The starting design was a 122-residue nanobody (VHH) set against a helical surface of a pectinesterase inhibitor domain-containing protein from Solanum, which it gripped with CDR2, CDR3 and one face of its framework. No binder described here was made or assayed, and all structures and effects on binding are computed. Numbering runs sequentially along each chain rather than following an antibody scheme.

Target sequence: MSLLKSGSANATATLEYLNQGNPKNASAESRASCFEGYRVASINLNHSIGQFKEKNIPEVAREVVVANGFISTCEEYQIEDATILSSYHYINDICQKVLKQIRNKLL

Starting nanobody: EVQLQASGGGFVQPGGSLRLSCAASGADFSNAGMGWFRQAPGKEREFVSAISWGSGPRHYYADSVKGRFTISRDNSKNTVYLQMNSLRAEDTATYYCAWFGITRDFRLKFYWGQGTQVTVSS

Here is the predicted structure of the unmutated complex.
Amino acid sequence: MSLLKSGSANATATLEYLNQGNPKNASAESRASCFEGYRVASINLNHSIGQFKEKNIPEVAREVVVANGFISTCEEYQIEDATILSSYHYINDICQKVLKQIRNKLL
Amino acid sequence: EVQLQASGGGFVQPGGSLRLSCAASGADFSNAGMGWFRQAPGKEREFVSAISWGSGPRHYYADSVKGRFTISRDNSKNTVYLQMNSLRAEDTATYYCAWFGITRDFRLKFYWGQGTQVTVSS
């Protein structure tokens, strides 16, 4: 539960970072594409909080995988930025930890 | 190791249609999402569409393709499709298939396939 909230909050903060024109060394197209990836990740992680409370564990797993997939697309744009890289690793680690916690419930 | 085989690209006039296919092998397709990205010459790779899994999969589209492109999947063939209608010159790009899912040891993985060229020109 707290992991999903932390991941959602980080994705939202990353959206704000990108929306402010950061990183300045990236093209507008790369920032916009990366923004869309984190927007989808934020939506999925936030929705998964309710799905976890309702014990819809297959949906939690699906939403965590989708969130991780979309932040991974931002890494393909070759943006060299410490904030973006930190956000990616933070959310990726959260997604992995959530999957480990729910592993036995996905039978 | 996941292998992705994209096909269906080609040359088409503006307003025309193409259907892209991407077959996945080497992984359990039923617990993975698939997607499409594209890269035009001189531009960065950009998201086009993605589809999750399950009996009611979710569909994702970039704003630039909403209403014109439709993503779908056939789990019995481990294949994702992108139906592209009302094609425009700006849709010209190499289209890449992506797989994102979890392995049997619950590791998150993201794989790219080879690209297929779509050229929209009169």

In CDR3, Phe100, Ile102, Phe106 and Leu108 covered a largely nonpolar target patch that included Val65, Val66, Leu99 and Leu106. In CDR2, Trp53 lay against target Arg62 and Val65, while Arg58 formed salt bridges with target Glu59 and Glu63. The framework aromatics Phe47 and Tyr60 met target Phe70. Each variant carried one or more swaps in the nanobody and was compared with the best design so far.

Arg107Lys, in CDR3, was predicted to leave binding essentially unchanged. Both side chains only grazed target Gln96, so exchanging one positive residue for another altered little, and the starting design was retained.

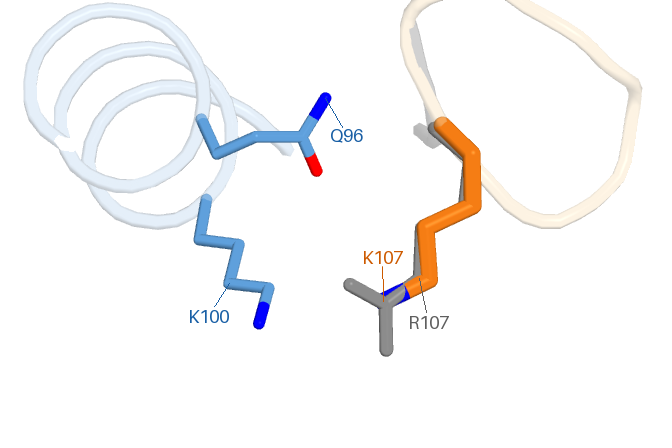
Arg107Lys beside target Gln96 and Lys100, with the old side chain in gray, the new one in orange and target residues in blue. These views use one predicted model apiece and draw its polar contacts as dashes; only those that persist from model to model count as bonds in the text.

Phe100Leu, also in CDR3, was computed to be strongly unfavorable. The phenyl ring had rested on target Val65, Val66 and Gly69, whereas the leucine variant could not be placed reliably on the target. A glycine leaves a flat spot on a helix that may suit a ring, but without a dependable structure the cause remained uncertain.

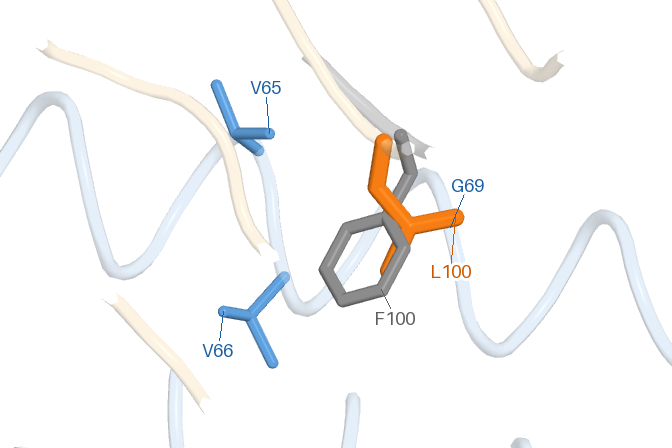
Phe100Leu with target Val65, Val66 and Gly69.

The CDR3 swap Leu108Trp was expected to reduce affinity sharply. Leucine had nestled among target Val65, Asn68, Cys95, Gln96 and Leu99, with its backbone hydrogen-bonded to Gln96. Tryptophan gave no trustworthy complex, plausibly because its indole was too large for this recess between helices.

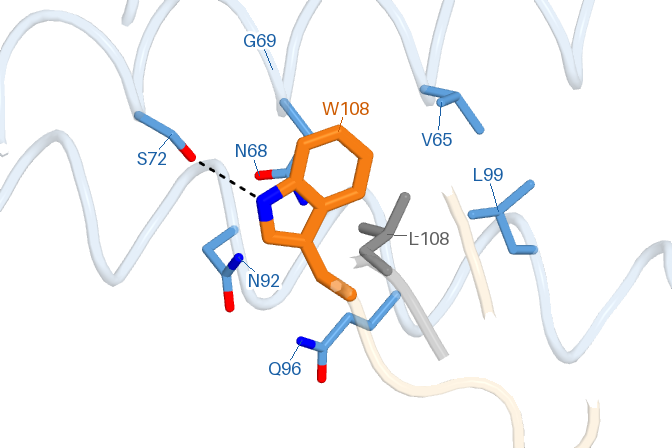
Leu108Trp among target Val65, Asn68, Gln96, Leu99 and neighboring residues.

Arg58Lys, in CDR2, had no appreciable effect on predicted binding. Lysine preserved the salt bridges to target Glu59 and Glu63 and avoided arginine's close approach to the like-charged target Arg62. Either cation appeared to suit the acidic pair, and the swap was not adopted.

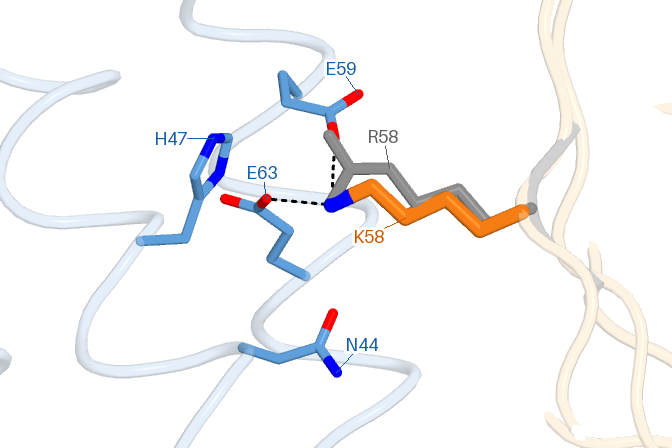
Arg58Lys near target His47, Glu59 and Glu63.

Phe106Thr was predicted to diminish binding. At this CDR3 position, phenylalanine had spread across target Leu99, Arg103 and Leu106 and made a backbone hydrogen bond to Gln96. Threonine retained only Arg103. New framework contacts with target Glu29 and Glu36 apparently could not make up for the nonpolar surface left uncovered.

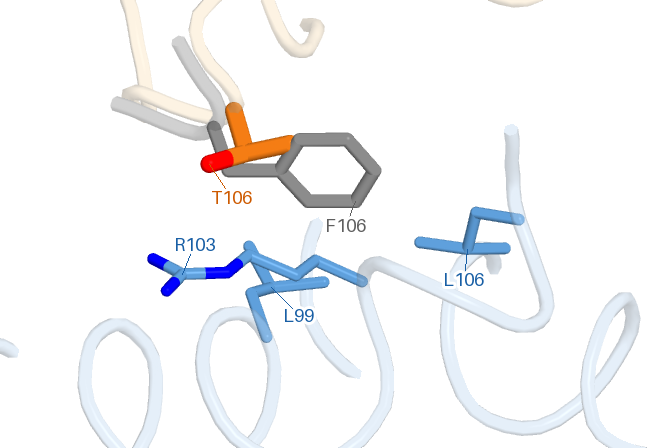
Phe106Thr with target Leu99, Arg103 and Leu106.

Gly33Ala, in CDR1, was computed to be favorable and produced a new best design. Glycine had made no consistent contact, and the added methyl group just reached target Val66. Binder Glu44 settled against target Ser30, but binder Ser52, Tyr60 and Phe100 each lost some packing. The contacts thus offered no clear explanation, although alanine may have steadied the backbone.

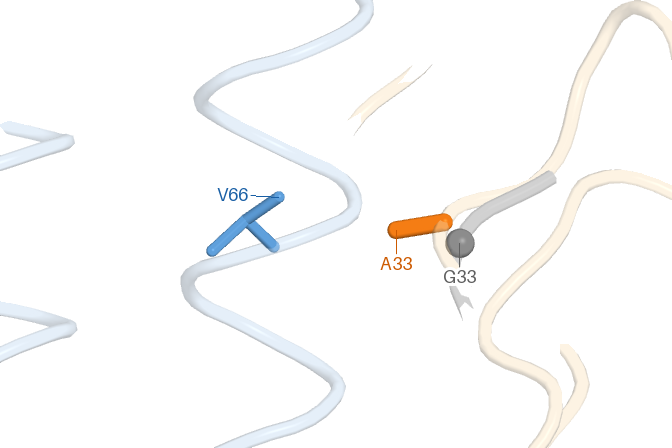
Gly33Ala beside target Val66.

Ser30Thr + Ser55Pro + Arg107Thr + Phe110His was expected to enhance affinity, and the whole set was carried forward. Thr30 in CDR1 stayed clear of the target, and Pro55 in CDR2 brushed target Arg62. In CDR3, Thr107 hydrogen-bonded to target Lys100, while His110 traded phenylalanine's packing against target Ser72 and Thr73 for a hydrogen bond to Asn68. Binder Asp105 also gained a salt bridge and a backbone hydrogen bond to target Lys100. Removing a positive charge near that lysine may have helped, but no single swap could be credited.

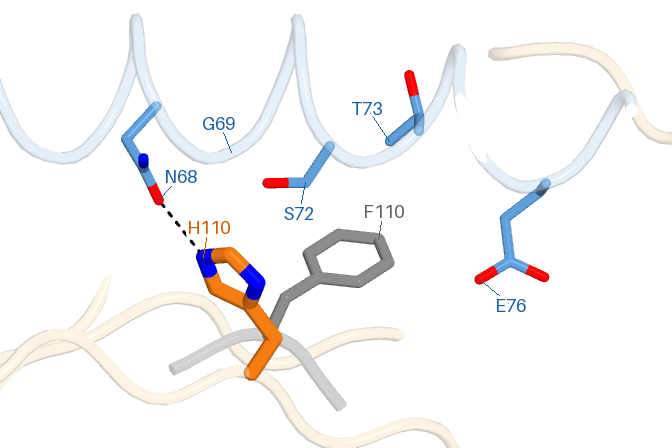
Phe110His with target Asn68, Ser72, Thr73 and Glu76.

For Gly54Leu + Arg58Trp + Gly101Tyr + Leu108Trp, the computed effect was severely unfavorable, and no credible binding arrangement emerged. Gly54 in CDR2 and Gly101 in CDR3 had lain just within reach of target Arg62 and Val65, respectively, and Arg58 had bonded to target His47, Glu59 and Glu63. Every swap added bulk, but Leu108Trp had already been highly damaging alone, so the others could not be judged.

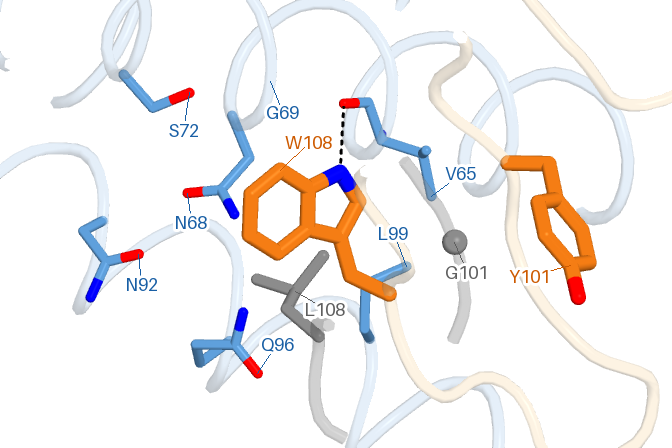
Leu108Trp and Gly101Tyr near target Val65, Asn68, Gln96 and Leu99.

Arg58His + Ile102Phe + Arg104Tyr left the expected affinity about where it was and was set aside. His58 gave up arginine's salt bridges and hydrogen bond, keeping only a faint contact with target Glu59. In CDR3, Phe102 pressed more fully against target Val65 and Leu99 than isoleucine had, while position 104 remained marginal to target Arg103. Better packing may have offset the lost polar bonds, or neither change may have mattered much.

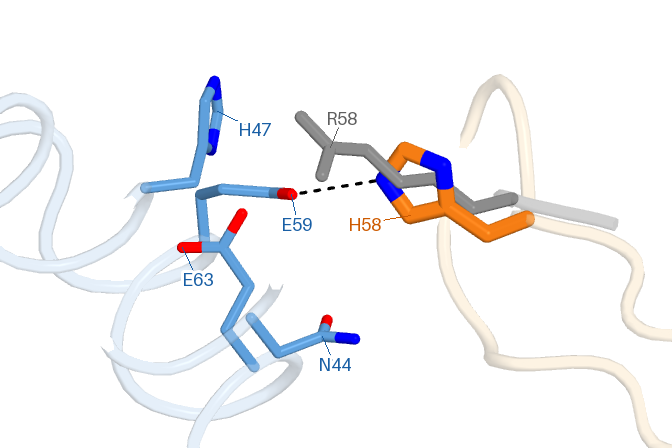
Arg58His near target His47, Glu59 and Glu63.

A reduction in affinity was expected for Phe106Lys. Lysine merely skimmed target Gln96 and Arg103, abandoning the ring's contacts with target Leu99 and Leu106, and binder Asp105 and Thr107 lost their bonds to target Lys100. As with threonine, a polar side chain seemed a poor cover for this patch, and its charge may have been unwelcome beside target Arg103.

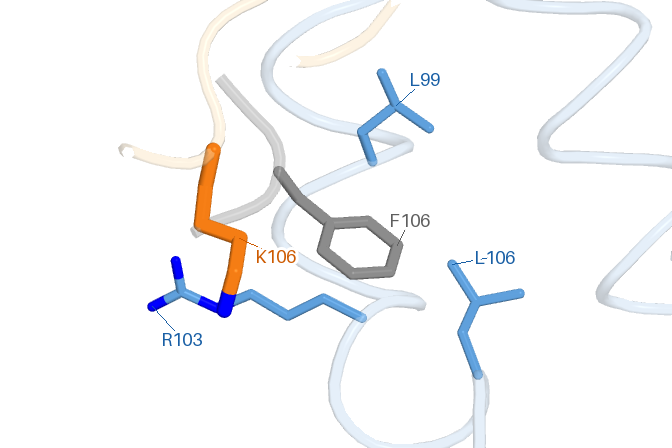
Phe106Lys with target Leu99, Arg103 and Leu106.

Leu108Trp, now made alone on the updated design, was predicted to diminish binding drastically. Leucine had still occupied the recess lined by target Val65, Asn68, Cys95, Gln96 and Leu99, and tryptophan again yielded no reliable complex. The intervening swaps had apparently made no extra room there.

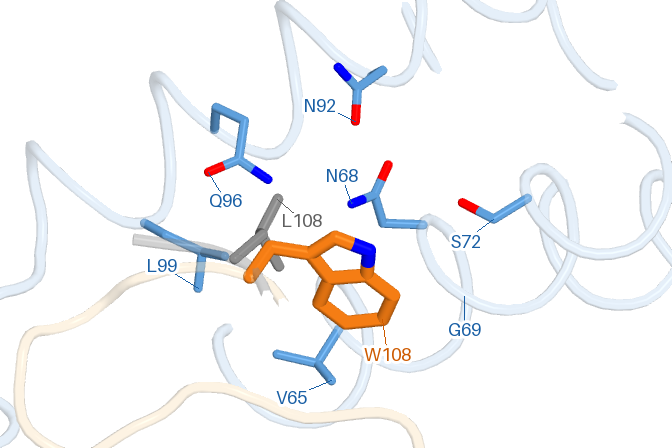
Leu108Trp at the site around target Val65, Asn68, Gln96 and Leu99.

Leu108Pro was predicted to boost binding, and this variant became the best design so far. Proline kept the packing against target Val65, Asn68, Gln96 and Leu99, though it lost Cys95 and the backbone hydrogen bond to Gln96. Its compact ring may have fitted the recess while stiffening CDR3. Contacts also shifted elsewhere: binder Lys43 formed a salt bridge with target Glu29 and binder Phe47 engaged target Ser33, while some packing against target Val65 and Val66 was lost.

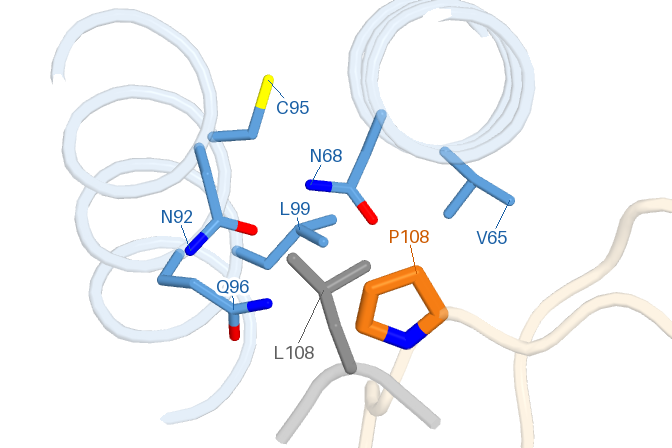
Leu108Pro among target Val65, Asn68, Cys95, Gln96 and Leu99.

In CDR2, Trp53Asp was computed to be highly unfavorable. Tryptophan had by then lain across target Glu59, Arg62, Glu63 and Val66, with a hydrogen bond to Glu59. Aspartate made only glancing contact with Glu59 and Arg62. The likely costs were the loss of a broad packing surface and the placement of a negative charge near the two glutamates.

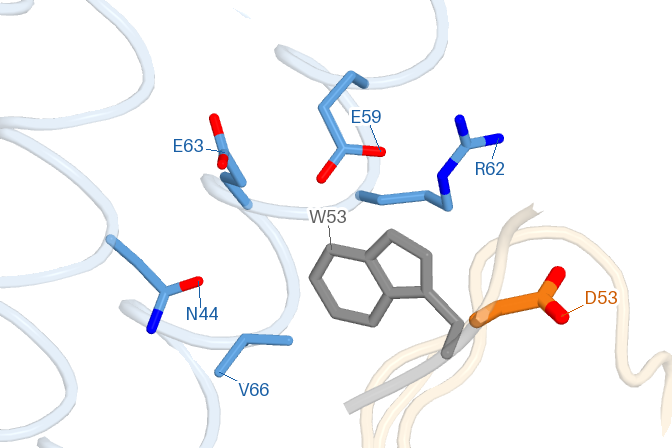
Trp53Asp with target Glu59, Arg62, Glu63 and Val66.

Asn31Tyr + Ala32Ser + Thr103Asp + His110Lys was computed to be roughly neutral and was not kept. In CDR1, Tyr31 extended asparagine's contact with target Arg62 to Pro58, Ala61 and Leu106, and Ser32 just reached Arg62. In CDR3, Asp103 did not engage the target, while Lys110 replaced histidine's hydrogen bond to target Glu76, its partner at that stage, with a salt bridge and also bonded to Ser72. Losses at binder Phe47 and Trp53 may have canceled these gains.

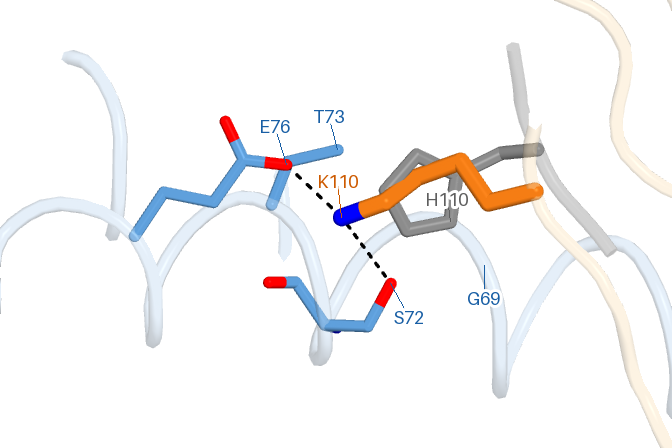
His110Lys beside target Ser72, Thr73 and Glu76.

Little change in binding was predicted for Arg58Asn + Phe100Val + Phe106Leu, so the best design so far stood. Asn58 let go of target Ile43, His47 and Glu63. Val100 held the same target residues that phenylalanine then did, namely Gly69, Phe70 and Thr73, so a ring was not indispensable in this setting, despite the earlier result with leucine. Binder Leu106 lost target Ile102 and Leu106 but lay against Gln96, Leu99, Lys100 and Arg103, with backbone hydrogen bonds to Asn68 and Gln96. This suggested that a sizable nonpolar side chain could serve there, although the accompanying swaps clouded the comparison.

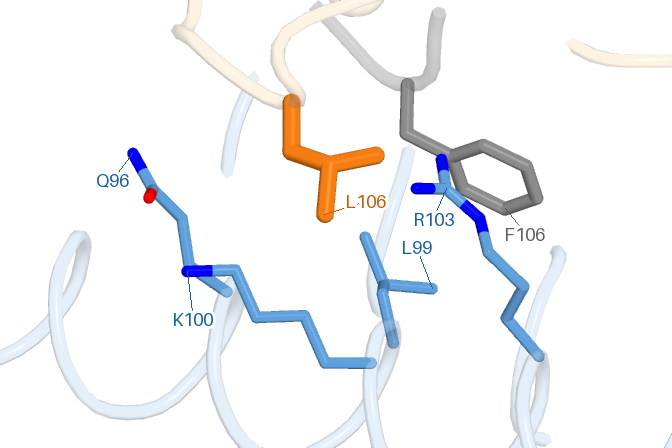
Phe106Leu with target Gln96, Leu99, Lys100 and Arg103, the old binder laid onto the new pose.

Asn31Tyr + Thr103Asp + Lys109Leu was expected to enhance affinity and was adopted. Tyr31 covered target Pro58, Ala61 and Arg62, where asparagine had reached only Arg62. Neither CDR3 position, 103 or 109, contacted the target consistently before or after. Binder Thr30 gained a backbone hydrogen bond to target Arg62, and the framework exchanged contacts with target Ser33 for added packing against Phe70. Since Asn31Tyr + Thr103Asp had also appeared in a neutral variant, the benefit could not be assigned to tyrosine alone.

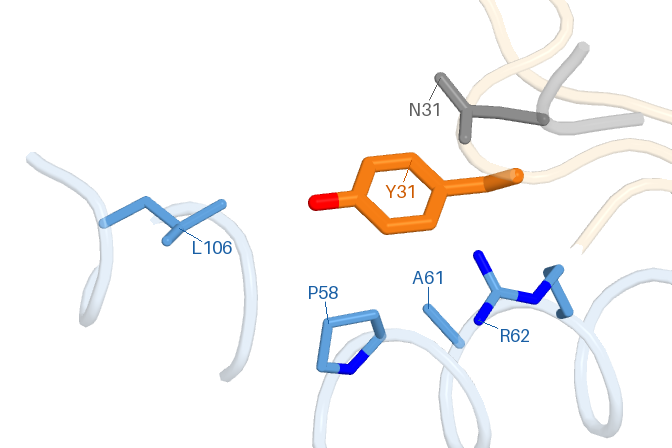
Asn31Tyr with target Pro58, Ala61, Arg62 and Leu106, the old binder laid onto the new pose.

That variant was the best overall, with a confidently modelled interface and far better predicted binding than the start. It carried Ser30Thr + Asn31Tyr + Gly33Ala + Ser55Pro + Thr103Asp + Arg107Thr + Leu108Pro + Lys109Leu + Phe110His.

Final nanobody: EVQLQASGGGFVQPGGSLRLSCAASGADFTYAAMGWFRQAPGKEREFVSAISWGPGPRHYYADSVKGRFTISRDNSKNTVYLQMNSLRAEDTATYYCAWFGIDRDFTPLHYWGQGTQVTVSS

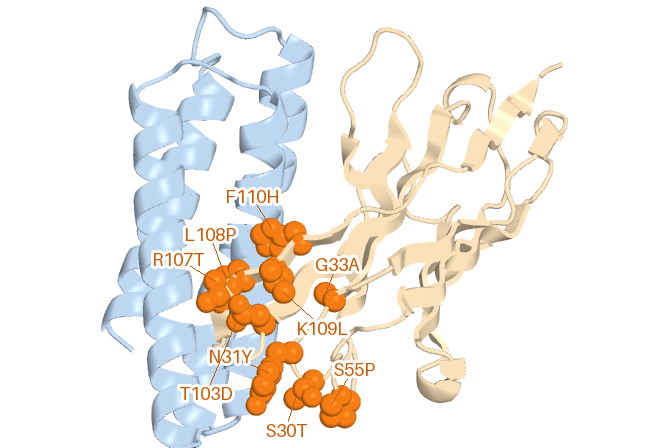
The whole final complex, with the target in pale blue, the binder in pale orange and side chains that differ from the start as orange spheres.

Overall, the predictions favored nonpolar cover for the target surface around Leu99 and Phe70, edged by polar bonds. Binder position 106 preferred a large hydrophobic side chain over target Leu99, Arg103 and Leu106, and position 108 a compact one, with proline the best tried. Phenylalanine was the safest choice at binder position 100, over target Gly69 and Phe70, beside the framework's Phe37 and Phe47. Alanine at binder position 33 was favored on its own, whereas Tyr31 and the hydrogen-bonding His110 were supported only in combination. Binder Arg58 paired with target Glu63 but appeared replaceable, and Trp53 was worth retaining, although it was not among the final modelled contacts. The binder swaps to avoid were tryptophan at 108, threonine or lysine at 106, leucine at 100 and aspartate at 53.